# Fitting an antibody to a lysine-rich surface

The binder, an antibody Fv, covers one face of a helix and the neighbouring loops on an NAD-dependent epimerase/dehydratase domain-containing protein from unclassified Flavobacteriaceae. Lysines abound here, offering both charged tips and long nonpolar stems.

Target sequence: MSIPTVIVRLGGLIGKDRNPIYHLQKKIIKNPNGKINFIHKDDAVNGISTLVTNKEVNGLFNLVSPDHPTRKSYYNYVSKKYNLKDPKFENGEKIVRIINGEKITRVTKFNYSVDNLLI

Starting design: VH: QVQLQQSGAELVKPGASVKLSCKASGYTFTDDDIQWVKQRPGQGLEWIGEIYPDIRKANYNQKFKGKATLTVDTSSSTAYMQLSSLTSEDSAVYYCANIDDGLSYWGQGTTLTVSS VL: DVVMTQTPLSLPVSLGDQASISCRSSQSLLYGEGISFLHWYLQKPGQSPKLLIYKASNRFSGVPDRFSGSGSGTDFTLKISRVEAEDLGVYFCSQDVYSPLTFGGGTKLEIK

A model of the two together, with the target as the first chain:
């Protein structure tokens, strides 16, 4: 007899006053041509709530926005929008990984409400 | 080998608009941004702004907000800059450039002349 | 905006001379681990600018070793050990730490 188990993996969390760019100031950012795998705080809360209240789901869920800009474009854009120093990037090997967060939208009524992360 | 090919010279009247193009080749267009730079005779270089083709968003020098509009067409690997409400102060050479460590590759420039 | 001040504005030389161009920024261009994001360009007559030196001291691909850059923080120097005819034109420094990107006013290297 198994107990239903939900394992949630969040993308990088963003929201008001929270963005990885703040911690990356004065650091050289790796993998500039890789992809962003983020989730907005509102969608993370709503996604977790949906999974917790739905007694019929179990297993692994990725909560990651469908919006996957390159790390270079994303950090360059938001740094200027937030009036921060322009980020600097390390040239190097391109590692591209897109984390698929669609499972929750197919097995529940959840939808990502913040699907443009450039806010 | 990265190449940026810009559109030809333009002669326009004050008050009009113009759309300049910059066709990129030699790299994956959506992997790098396109910078735009203005050079008036004897006045050096001014950064206008940049556009990120993968997200289709632009950042502008505040001085050029409302003057310049940056767009891209990813299917043709071409960046565009529209300049509106033209005055004699807009007469200049306009460059597009790719940025990496510094502005590594430049287009050949487009001369814009605004004359009545 | 970060102000980039170049001196001299005009530098007359004889071929074979050493040339030295100064660039000063109104704010430190150090970023992260002591790297200064100061770049040098040459614009030959009738041409677009070309990158010469990036991050204060690194020669861009194809740039002859008679060009060297030095400096850190706010004060930078470009040197040409022996000026050749193809080195004539206008030299610009630039910074890309702060938005907007800004350029020095240029130094014209010309034959005296």
């Amino acid at each position: 007899m198994s107990i239903p188990t939900v394992i949630v993996r969040l993308g990088g969390l963003i929201g008001k006053d929270r963005n990885p760019i703040y911690h990356l100031q004065k650091k050289i950012i790796k993998n500039p041509n890789g992809k962003i795998n983020f989730i907005h705080k509102d969608d993370a809360v709503n996604g977790i709530s949906t999974l917790v209240t739905n007694k019929e789901v179990n297993g692994l869920f990725n909560l990651v926005s469908p919006d996957h800009p390159t790390r270079k474009s994303y950090y360059n854009y938001v740094s200027k929008k937030y009036n921060l120093k322009d980020p600097k990037f390390e040239n190097g090997e391109k590692i591209v990984r897109i984390i698929n967060g669609e499972k929750i939208t197919r097995v529940t009524k959840f939808n990502y409400s913040v699907d443009n992360l450039l806010i | 080998q990265v190449q940026l090919q810009q559109s030809g010279a333009e002669l326009v009247k004050p008050g009009a608009s113009v759309k300049l193009s910059c066709k990129a080749s030699g790299y994956t267009f959506t992997d790098d941004d396109i910078q735009w730079v203005k050079q008036r005779p004897g006045q050096g270089l001014e950064w206008i702004g940049e556009i990120y083709p993968d997200i289709r968003k632009a950042n502008y020098n505040q001085k050029f907000k409302g003057k310049a509009t940056l767009t891209v067409d990813t299917s043709s690997s071409t960046a565009y800059m529209q300049l509106s409400s033209l005055t004699s102060e807009d007469s200049a050479v306009y460059y597009c450039a790719n940025i990496d460590d510094g502005l590594s590759y430049w287009g050949q420039g487009t001369t814009l002349t605004v004359s009545s | 905006d970060v102000v980039m001040t170049q001196t001299p504005l005009s530098l007359p030389v004889s071929l074979g001379d050493q040339a030295s161009i100064s660039c000063r920024s109104s704010q430190s261009l150090l970023y992260g681990e002591g790297i200064s994001f100061l770049h040098w360009y040459l614009q030959k007559p009738g041409q677009s600018p070309k990158l010469l030196i990036y991050k204060a001291s690194n020669r861009f691909s194809g740039v002859p070793d008679r060009f060297s850059g030095s400096g850190s923080g706010t004060d930078f120097t470009l040197k040409i050990s022996r000026v050749e005819a193809e080195d004539l034109g206008v030299y610009f420094c630039s910074q890309d730490v702060y938005s907007p990107l800004t350029f020095g006013g240029g130094t014209k290297l010309e034959i005296k």

Every structure and outcome here is computed, with effects on binding judged from modelled interfaces rather than measured. Binder residues are marked VH or VL and numbered sequentially along each chain; unmarked residues belong to the target. Each round is compared with the incumbent, the best design so far.

## Round 1

Problem: VL Tyr31 lies against Lys26, Ile28, Lys85 and Lys88 and hydrogen-bonds to the Lys26 backbone, while VL Tyr98 rests on Lys85. What follows from VL Tyr31Glu with VL Tyr98Asp?

Solution: Predicted binding is far weaker, and the starting design stays. No reliable pose emerges. Acids might seem natural partners for lysines, but perhaps cannot replace the broad packing of these rings.

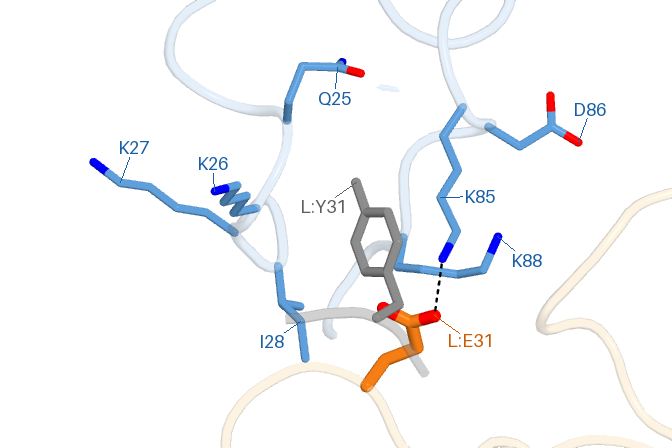
VL Tyr31Glu near Lys26, Ile28, Lys85 and Lys88, with the old side chain gray, the new one orange and target residues blue. These views use one predicted model apiece and draw its polar contacts as dashes; the text counts only contacts that most of the models share.

## Round 2

Problem: VH Asp32 forms a salt bridge with Lys72, and VH Asn59 touches Tyr77 and Lys80. How do VH Asp32Lys and VH Asn59Trp fare together?

Solution: Predicted binding is improved, and both changes carry forward. VH Lys32 finds no lasting partner, while VH Trp59 covers Tyr77, Lys80 and Lys81. The larger ring may outweigh the lost salt bridge, though neither change is tested alone.

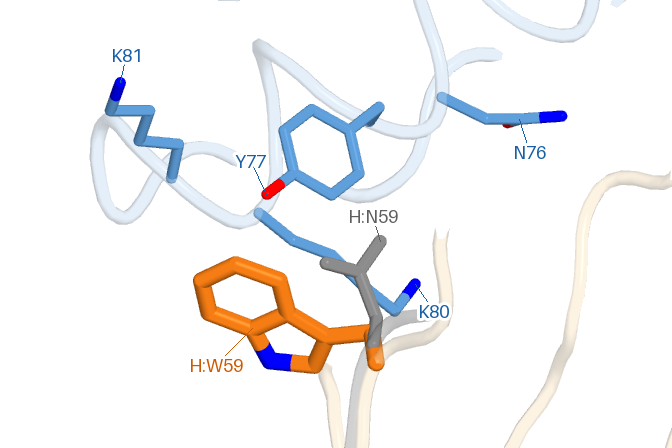
VH Asn59Trp beside Tyr77, Lys80 and Lys81.

## Round 3

Problem: VH Ile55 contacts Pro69, Ser73, Tyr77 and Leu118, VH Asp100 pairs with Lys72, and VL Tyr31 sits among the loop lysines. What do VH Ile55Val, VH Asp100Ser and VL Tyr31Ile do?

Solution: The variant ranks far worse and is dropped. Its placement is uncertain, so the cause could be lost bulk, charge or aromatic surface.

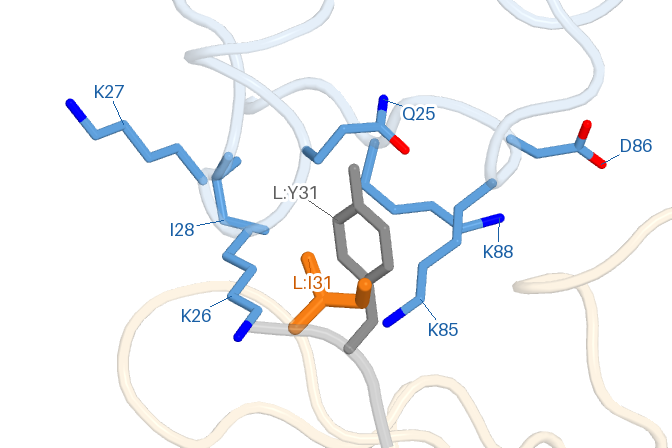
VL Tyr31Ile near Lys26, Ile28 and Lys88.

## Round 4

Problem: VH Glu50 pairs with Lys80, VH Asp54 hydrogen-bonds to Thr70 and Ser73, and VL Gly32 grazes Lys26. What comes of VH Glu50Gln, VH Asp54Val and VL Gly32Asp?

Solution: Predicted binding is greatly reduced, so the incumbent stands. VL Asp32 gains a backbone hydrogen bond with Lys26 and touches Lys27, but VH Gln50 hardly reaches Lys80 and VH Val54 loses contact. Removing polar anchors probably loosens the hold on the helix.

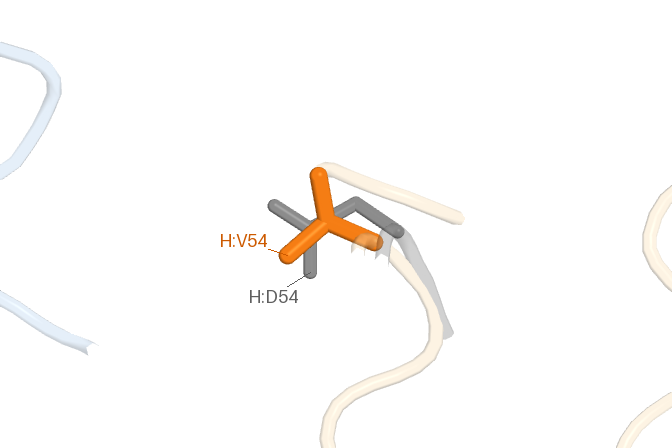
VH Asp54Val, with the old binder laid onto the new pose and no target residue near enough to draw.

## Round 5

Problem: VH Lys32 has no stable contact with the target. What happens with VH Lys32Tyr?

Solution: The design is predicted to bind worse, and the lysine stays. The ring only brushes Asn33; the contacts do not explain the decline.

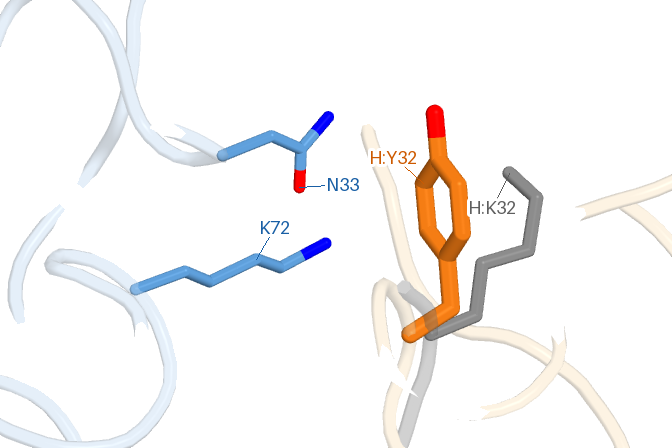
VH Lys32Tyr with Asn33 and Lys72.

## Round 6

Problem: VH Lys57 lies along Tyr77 and Leu118. How does VH Lys57Trp compare?

Solution: This change is expected to enhance affinity and joins the incumbent. The indole spreads over Asn76, Tyr77 and Lys80, while neighbouring binder residues give up Tyr77. VH Tyr52 gains a hydrogen bond to Asn76, and VH Asp33 a salt bridge with Lys72. A broad, neutral ring likely suits this positive helix better than another lysine.

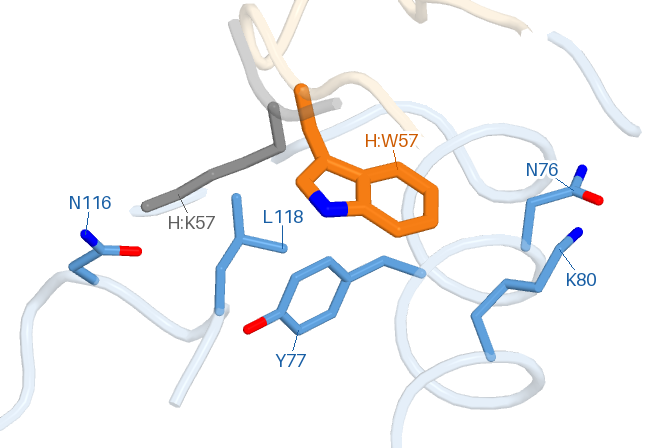
VH Lys57Trp beside Asn76, Tyr77 and Lys80.

## Round 7

Problem: VH Tyr52 rests on Ser73 and Asn76 and hydrogen-bonds to the latter. What is the effect of VH Tyr52Lys?

Solution: Predicted binding is much weaker, and the tyrosine remains. No dependable pose is found. A flexible cation probably replaces the ring poorly and may be repelled by nearby lysines.

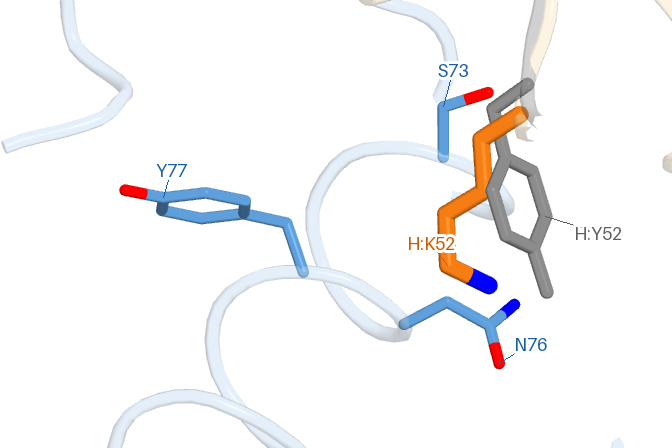
VH Tyr52Lys laid onto the earlier pose, with Ser73, Asn76 and Tyr77.

## Round 8

Problem: VH Ile55 touches Ser73 and Leu118, VH Asp100 pairs with Lys72, and VL Tyr31 contacts Ile28 and the loop lysines. What about VH Ile55Val, VH Asp100Asn and VL Tyr31Asn?

Solution: The combination ranks far worse and is discarded. It has no trustworthy pose and, as in round 3, sheds packing and charge together, leaving the cause unresolved.

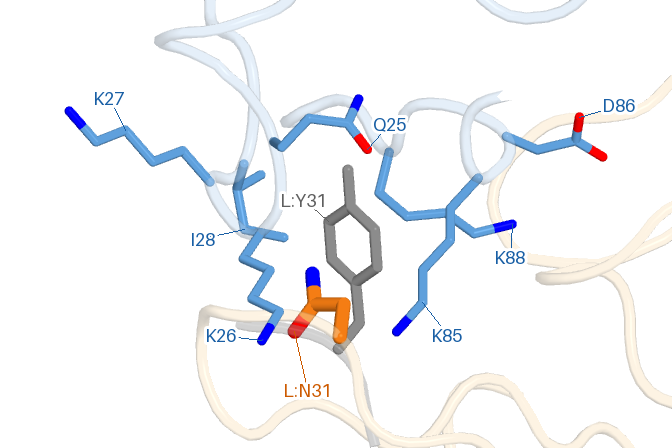
VL Tyr31Asn laid onto the earlier pose, near Lys26, Ile28 and Lys88.

## Round 9

Problem: VL Asp96 holds Lys88 through a salt bridge and a backbone hydrogen bond. What does VL Asp96Glu do?

Solution: Predicted binding is essentially unchanged, and the aspartate stays. Glutamate makes both interactions, presumably because the flexible lysine accommodates its extra length.

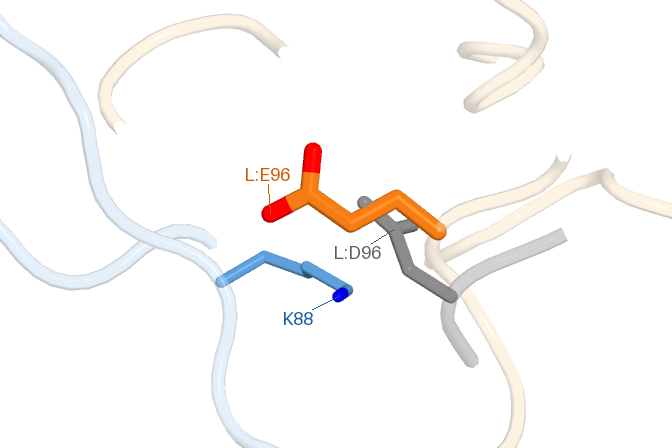
VL Asp96Glu facing Lys88.

## Round 10

Problem: VL Tyr31 still lies against Lys26, Ile28, Lys85 and Lys88. How does VL Tyr31Phe fare?

Solution: It ranks about the same, so the incumbent holds. Phenylalanine touches the same residues, suggesting that the hydroxyl adds little here.

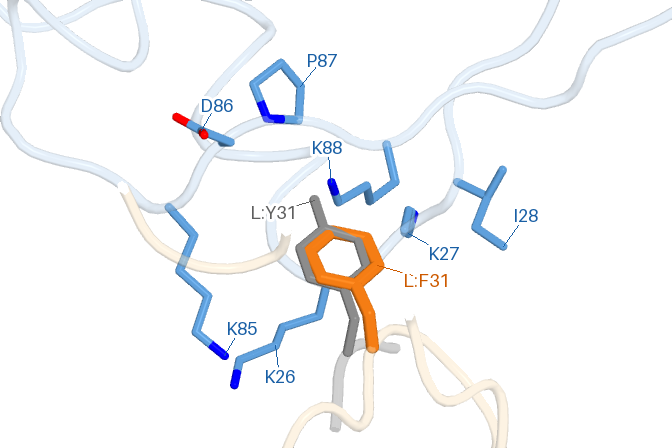
VL Tyr31Phe among Lys26, Ile28, Lys85 and Lys88.

## Round 11

Problem: VL Val97 leans on Lys85, and its backbone hydrogen-bonds with that of Asp86. What follows from VL Val97Lys?

Solution: This change is expected to reduce affinity sharply and is set aside. The complex cannot be modelled with confidence; repulsion from Lys85 and Lys88 is a plausible cause.

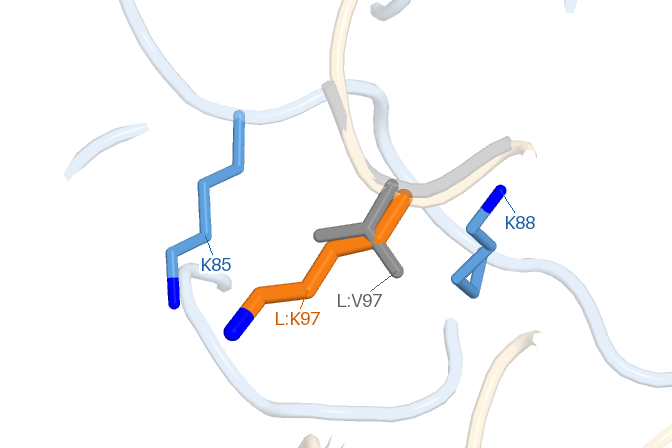
VL Val97Lys laid onto the earlier pose, with Lys85 and Lys88.

## Round 12

Problem: VH Trp57 covers Asn76, Tyr77 and Lys80, VL Phe37 meets Ile28 and Lys88, and VL Ser99 touches Lys80. What do VH Trp57Phe, VL Phe37Tyr and VL Ser99Glu yield?

Solution: The design is predicted to bind far worse, and none is kept. VH Phe57 retains only Tyr77, and VL Tyr37 only Lys88. VL Glu99 pairs with Lys80 but sits near the like-charged Asp86. Lost packing and repulsion may both contribute.

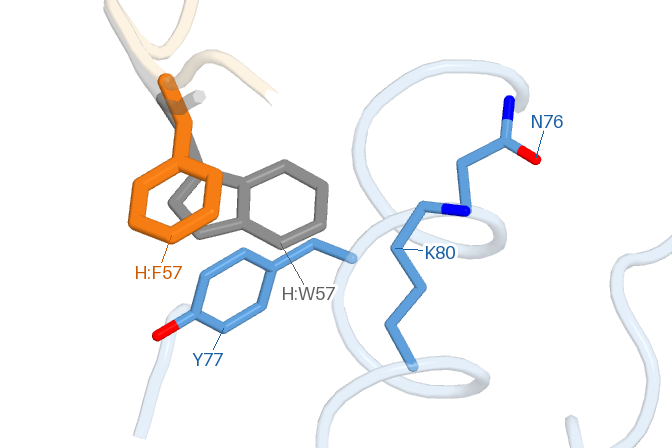
VH Trp57Phe beside Asn76, Tyr77 and Lys80.

## Round 13

Problem: VL Tyr31 occupies its loop patch, framework residue VL Tyr54 has no persistent target contact, and VL Ser99 touches Lys80. What results from VL Tyr31Phe, VL Tyr54Gln and VL Ser99Lys?

Solution: Predicted binding is stronger, and all three carry forward. VL Phe31 keeps Lys26, Ile28 and Lys88, while VL Gln54 stays out of contact. VL Lys99 hydrogen-bonds to Asn76 and lies against Asp86, though VH Glu50 loses its salt bridge with Lys80. Since the phenylalanine alone is neutral, a lysine beside an acid is the likeliest explanation, but it is not isolated.

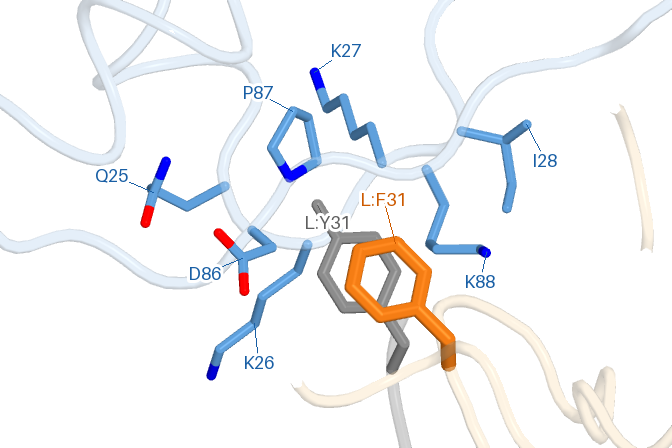
VL Tyr31Phe near Lys26, Ile28 and Lys88.

## Round 14

Problem: VH Ile55 nestles against Ser73, Tyr77 and Leu118. What happens with VH Ile55Leu?

Solution: Predicted binding is greatly reduced, and isoleucine remains. Leucine keeps Ser73 and Tyr77 but trades Leu118 for Pro69, while VL Phe31 loses Lys26. The two side chains are isomers, so shape seems to matter, although these modest shifts hardly explain so large a drop.

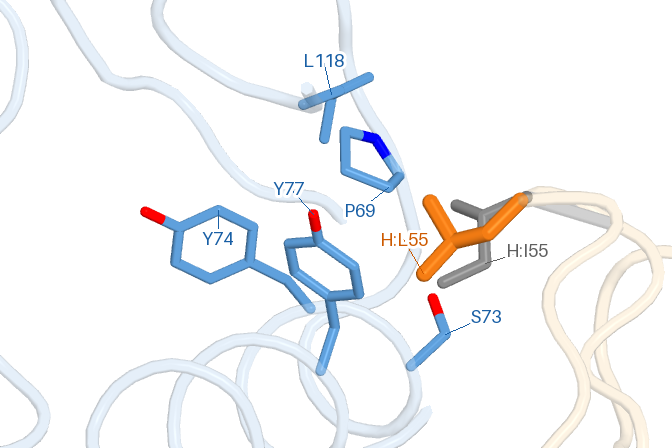
VH Ile55Leu among Pro69, Ser73, Tyr77 and Leu118.

## Round 15

Problem: VH Tyr52 contacts Ser73 and Asn76, hydrogen-bonding to the latter, while VH Asp100 now only skims Asn91. How do VH Tyr52Gln and VH Asp100Thr fare?

Solution: The pair ranks far worse and is dropped. VH Gln52 keeps Ser73 and the hydrogen bond but no longer packs against Asn76. VH Thr100 makes no lasting contact, and its neighbours lose hydrogen bonds to Lys72 and Asn91. Both the missing ring and a disturbed CDR-H3 could be responsible.

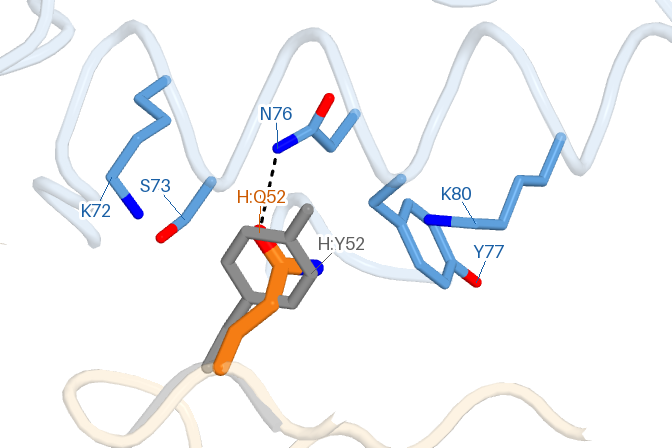
VH Tyr52Gln beside Ser73 and Asn76.

## Round 16

Problem: The backbone of VH Ile99 hydrogen-bonds to Lys72, and VL Gly32 grazes Lys26. What comes of VH Ile99Glu with VL Gly32Val?

Solution: Predicted binding is weaker, and the incumbent stands. VH Glu99 keeps that bond and adds a salt bridge with Lys72, and VL Val32 meets Lys27 and Ile28. However, VL Phe31 loses Lys26 and VL Lys99 its bond to Asn76, which may offset the gains.

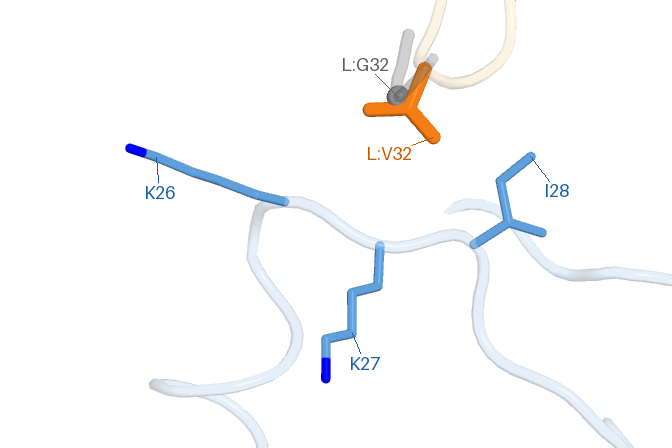
VL Gly32Val near Lys26, Lys27 and Ile28.

## Round 17

Problem: VH Asp33 forms a salt bridge with Lys72, and VL Gly32 sits at the edge of Lys26. What do VH Asp33Asn and VL Gly32Glu do?

Solution: The variant is predicted to bind far worse and is not kept. VH Asn33 loses contact, VL Glu32 merely brushes Lys26 and Lys27, and the CDR-H3 hydrogen bonds to Lys72 and Asn91 disappear. The lost charge pair is a likely cause, though replacing the glycine may also hurt.

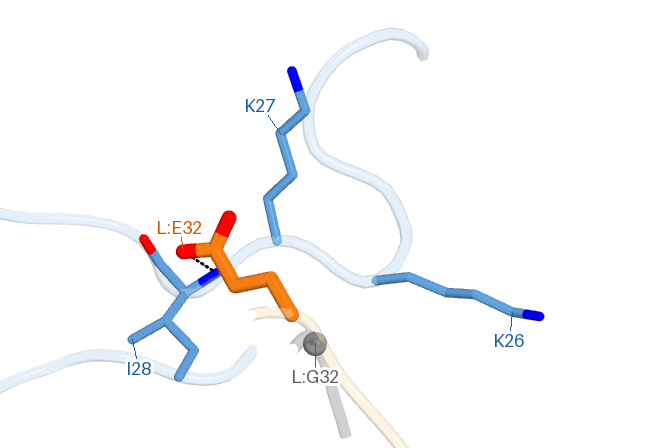
VL Gly32Glu near Lys26, Lys27 and Ile28.

## What this target wants

The best design comes from round 13. It carries VH Asp32Lys, Lys57Trp and Asn59Trp with VL Tyr31Phe, Tyr54Gln and Ser99Lys, ranks far better than the start, and has a confidently predicted interface.

Final design: VH: QVQLQQSGAELVKPGASVKLSCKASGYTFTDKDIQWVKQRPGQGLEWIGEIYPDIRWAWYNQKFKGKATLTVDTSSSTAYMQLSSLTSEDSAVYYCANIDDGLSYWGQGTTLTVSS VL: DVVMTQTPLSLPVSLGDQASISCRSSQSLLFGEGISFLHWYLQKPGQSPKLLIQKASNRFSGVPDRFSGSGSGTDFTLKISRVEAEDLGVYFCSQDVYKPLTFGGGTKLEIK

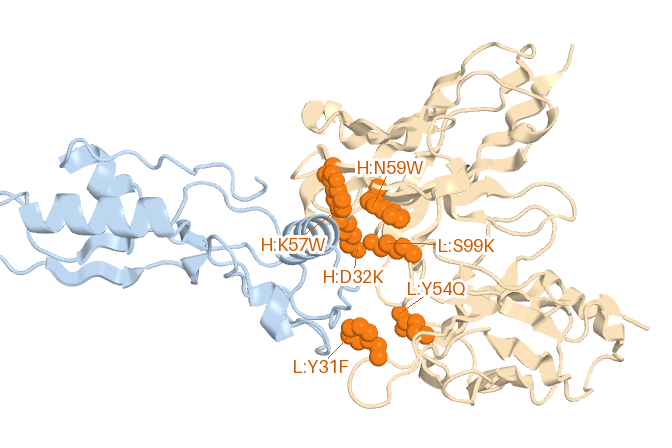
The whole final complex, with the target pale blue, the binder pale orange and side chains that differ from the start as orange spheres.

Along the helix, the predictions favor broad rings and a closely fitting aliphatic residue: VH Tyr52 on Ser73 and Asn76, VH Trp57 across Asn76, Tyr77 and Lys80, VH Trp59 on Lys80, and VH Ile55 reaching Leu118. On the loops, they favor tyrosine or phenylalanine at VL 31, with VL Phe37 also covering Ile28 and Lys88.

The favored polar contacts are specific. VH Asp31 pairs with Lys94, VH Asp33 with Lys72, and either acid at VL 96 with Lys88. VH Asp54 hydrogen-bonds to Thr70 and Ser73, VH Asp101 to Asn91, and the VH Ile99 backbone to Lys72. VL Lys99 fits beside Asn76 and Asp86.

The predictions most clearly disfavor lysine at VH 52 or VL 97 and leucine at VH 55, and also tyrosine at VH 32. From combined changes, they caution against giving up interface rings, neutralizing the anchoring acids or replacing VL Gly32. Despite all these lysines, no round that adds an acid improves predicted binding.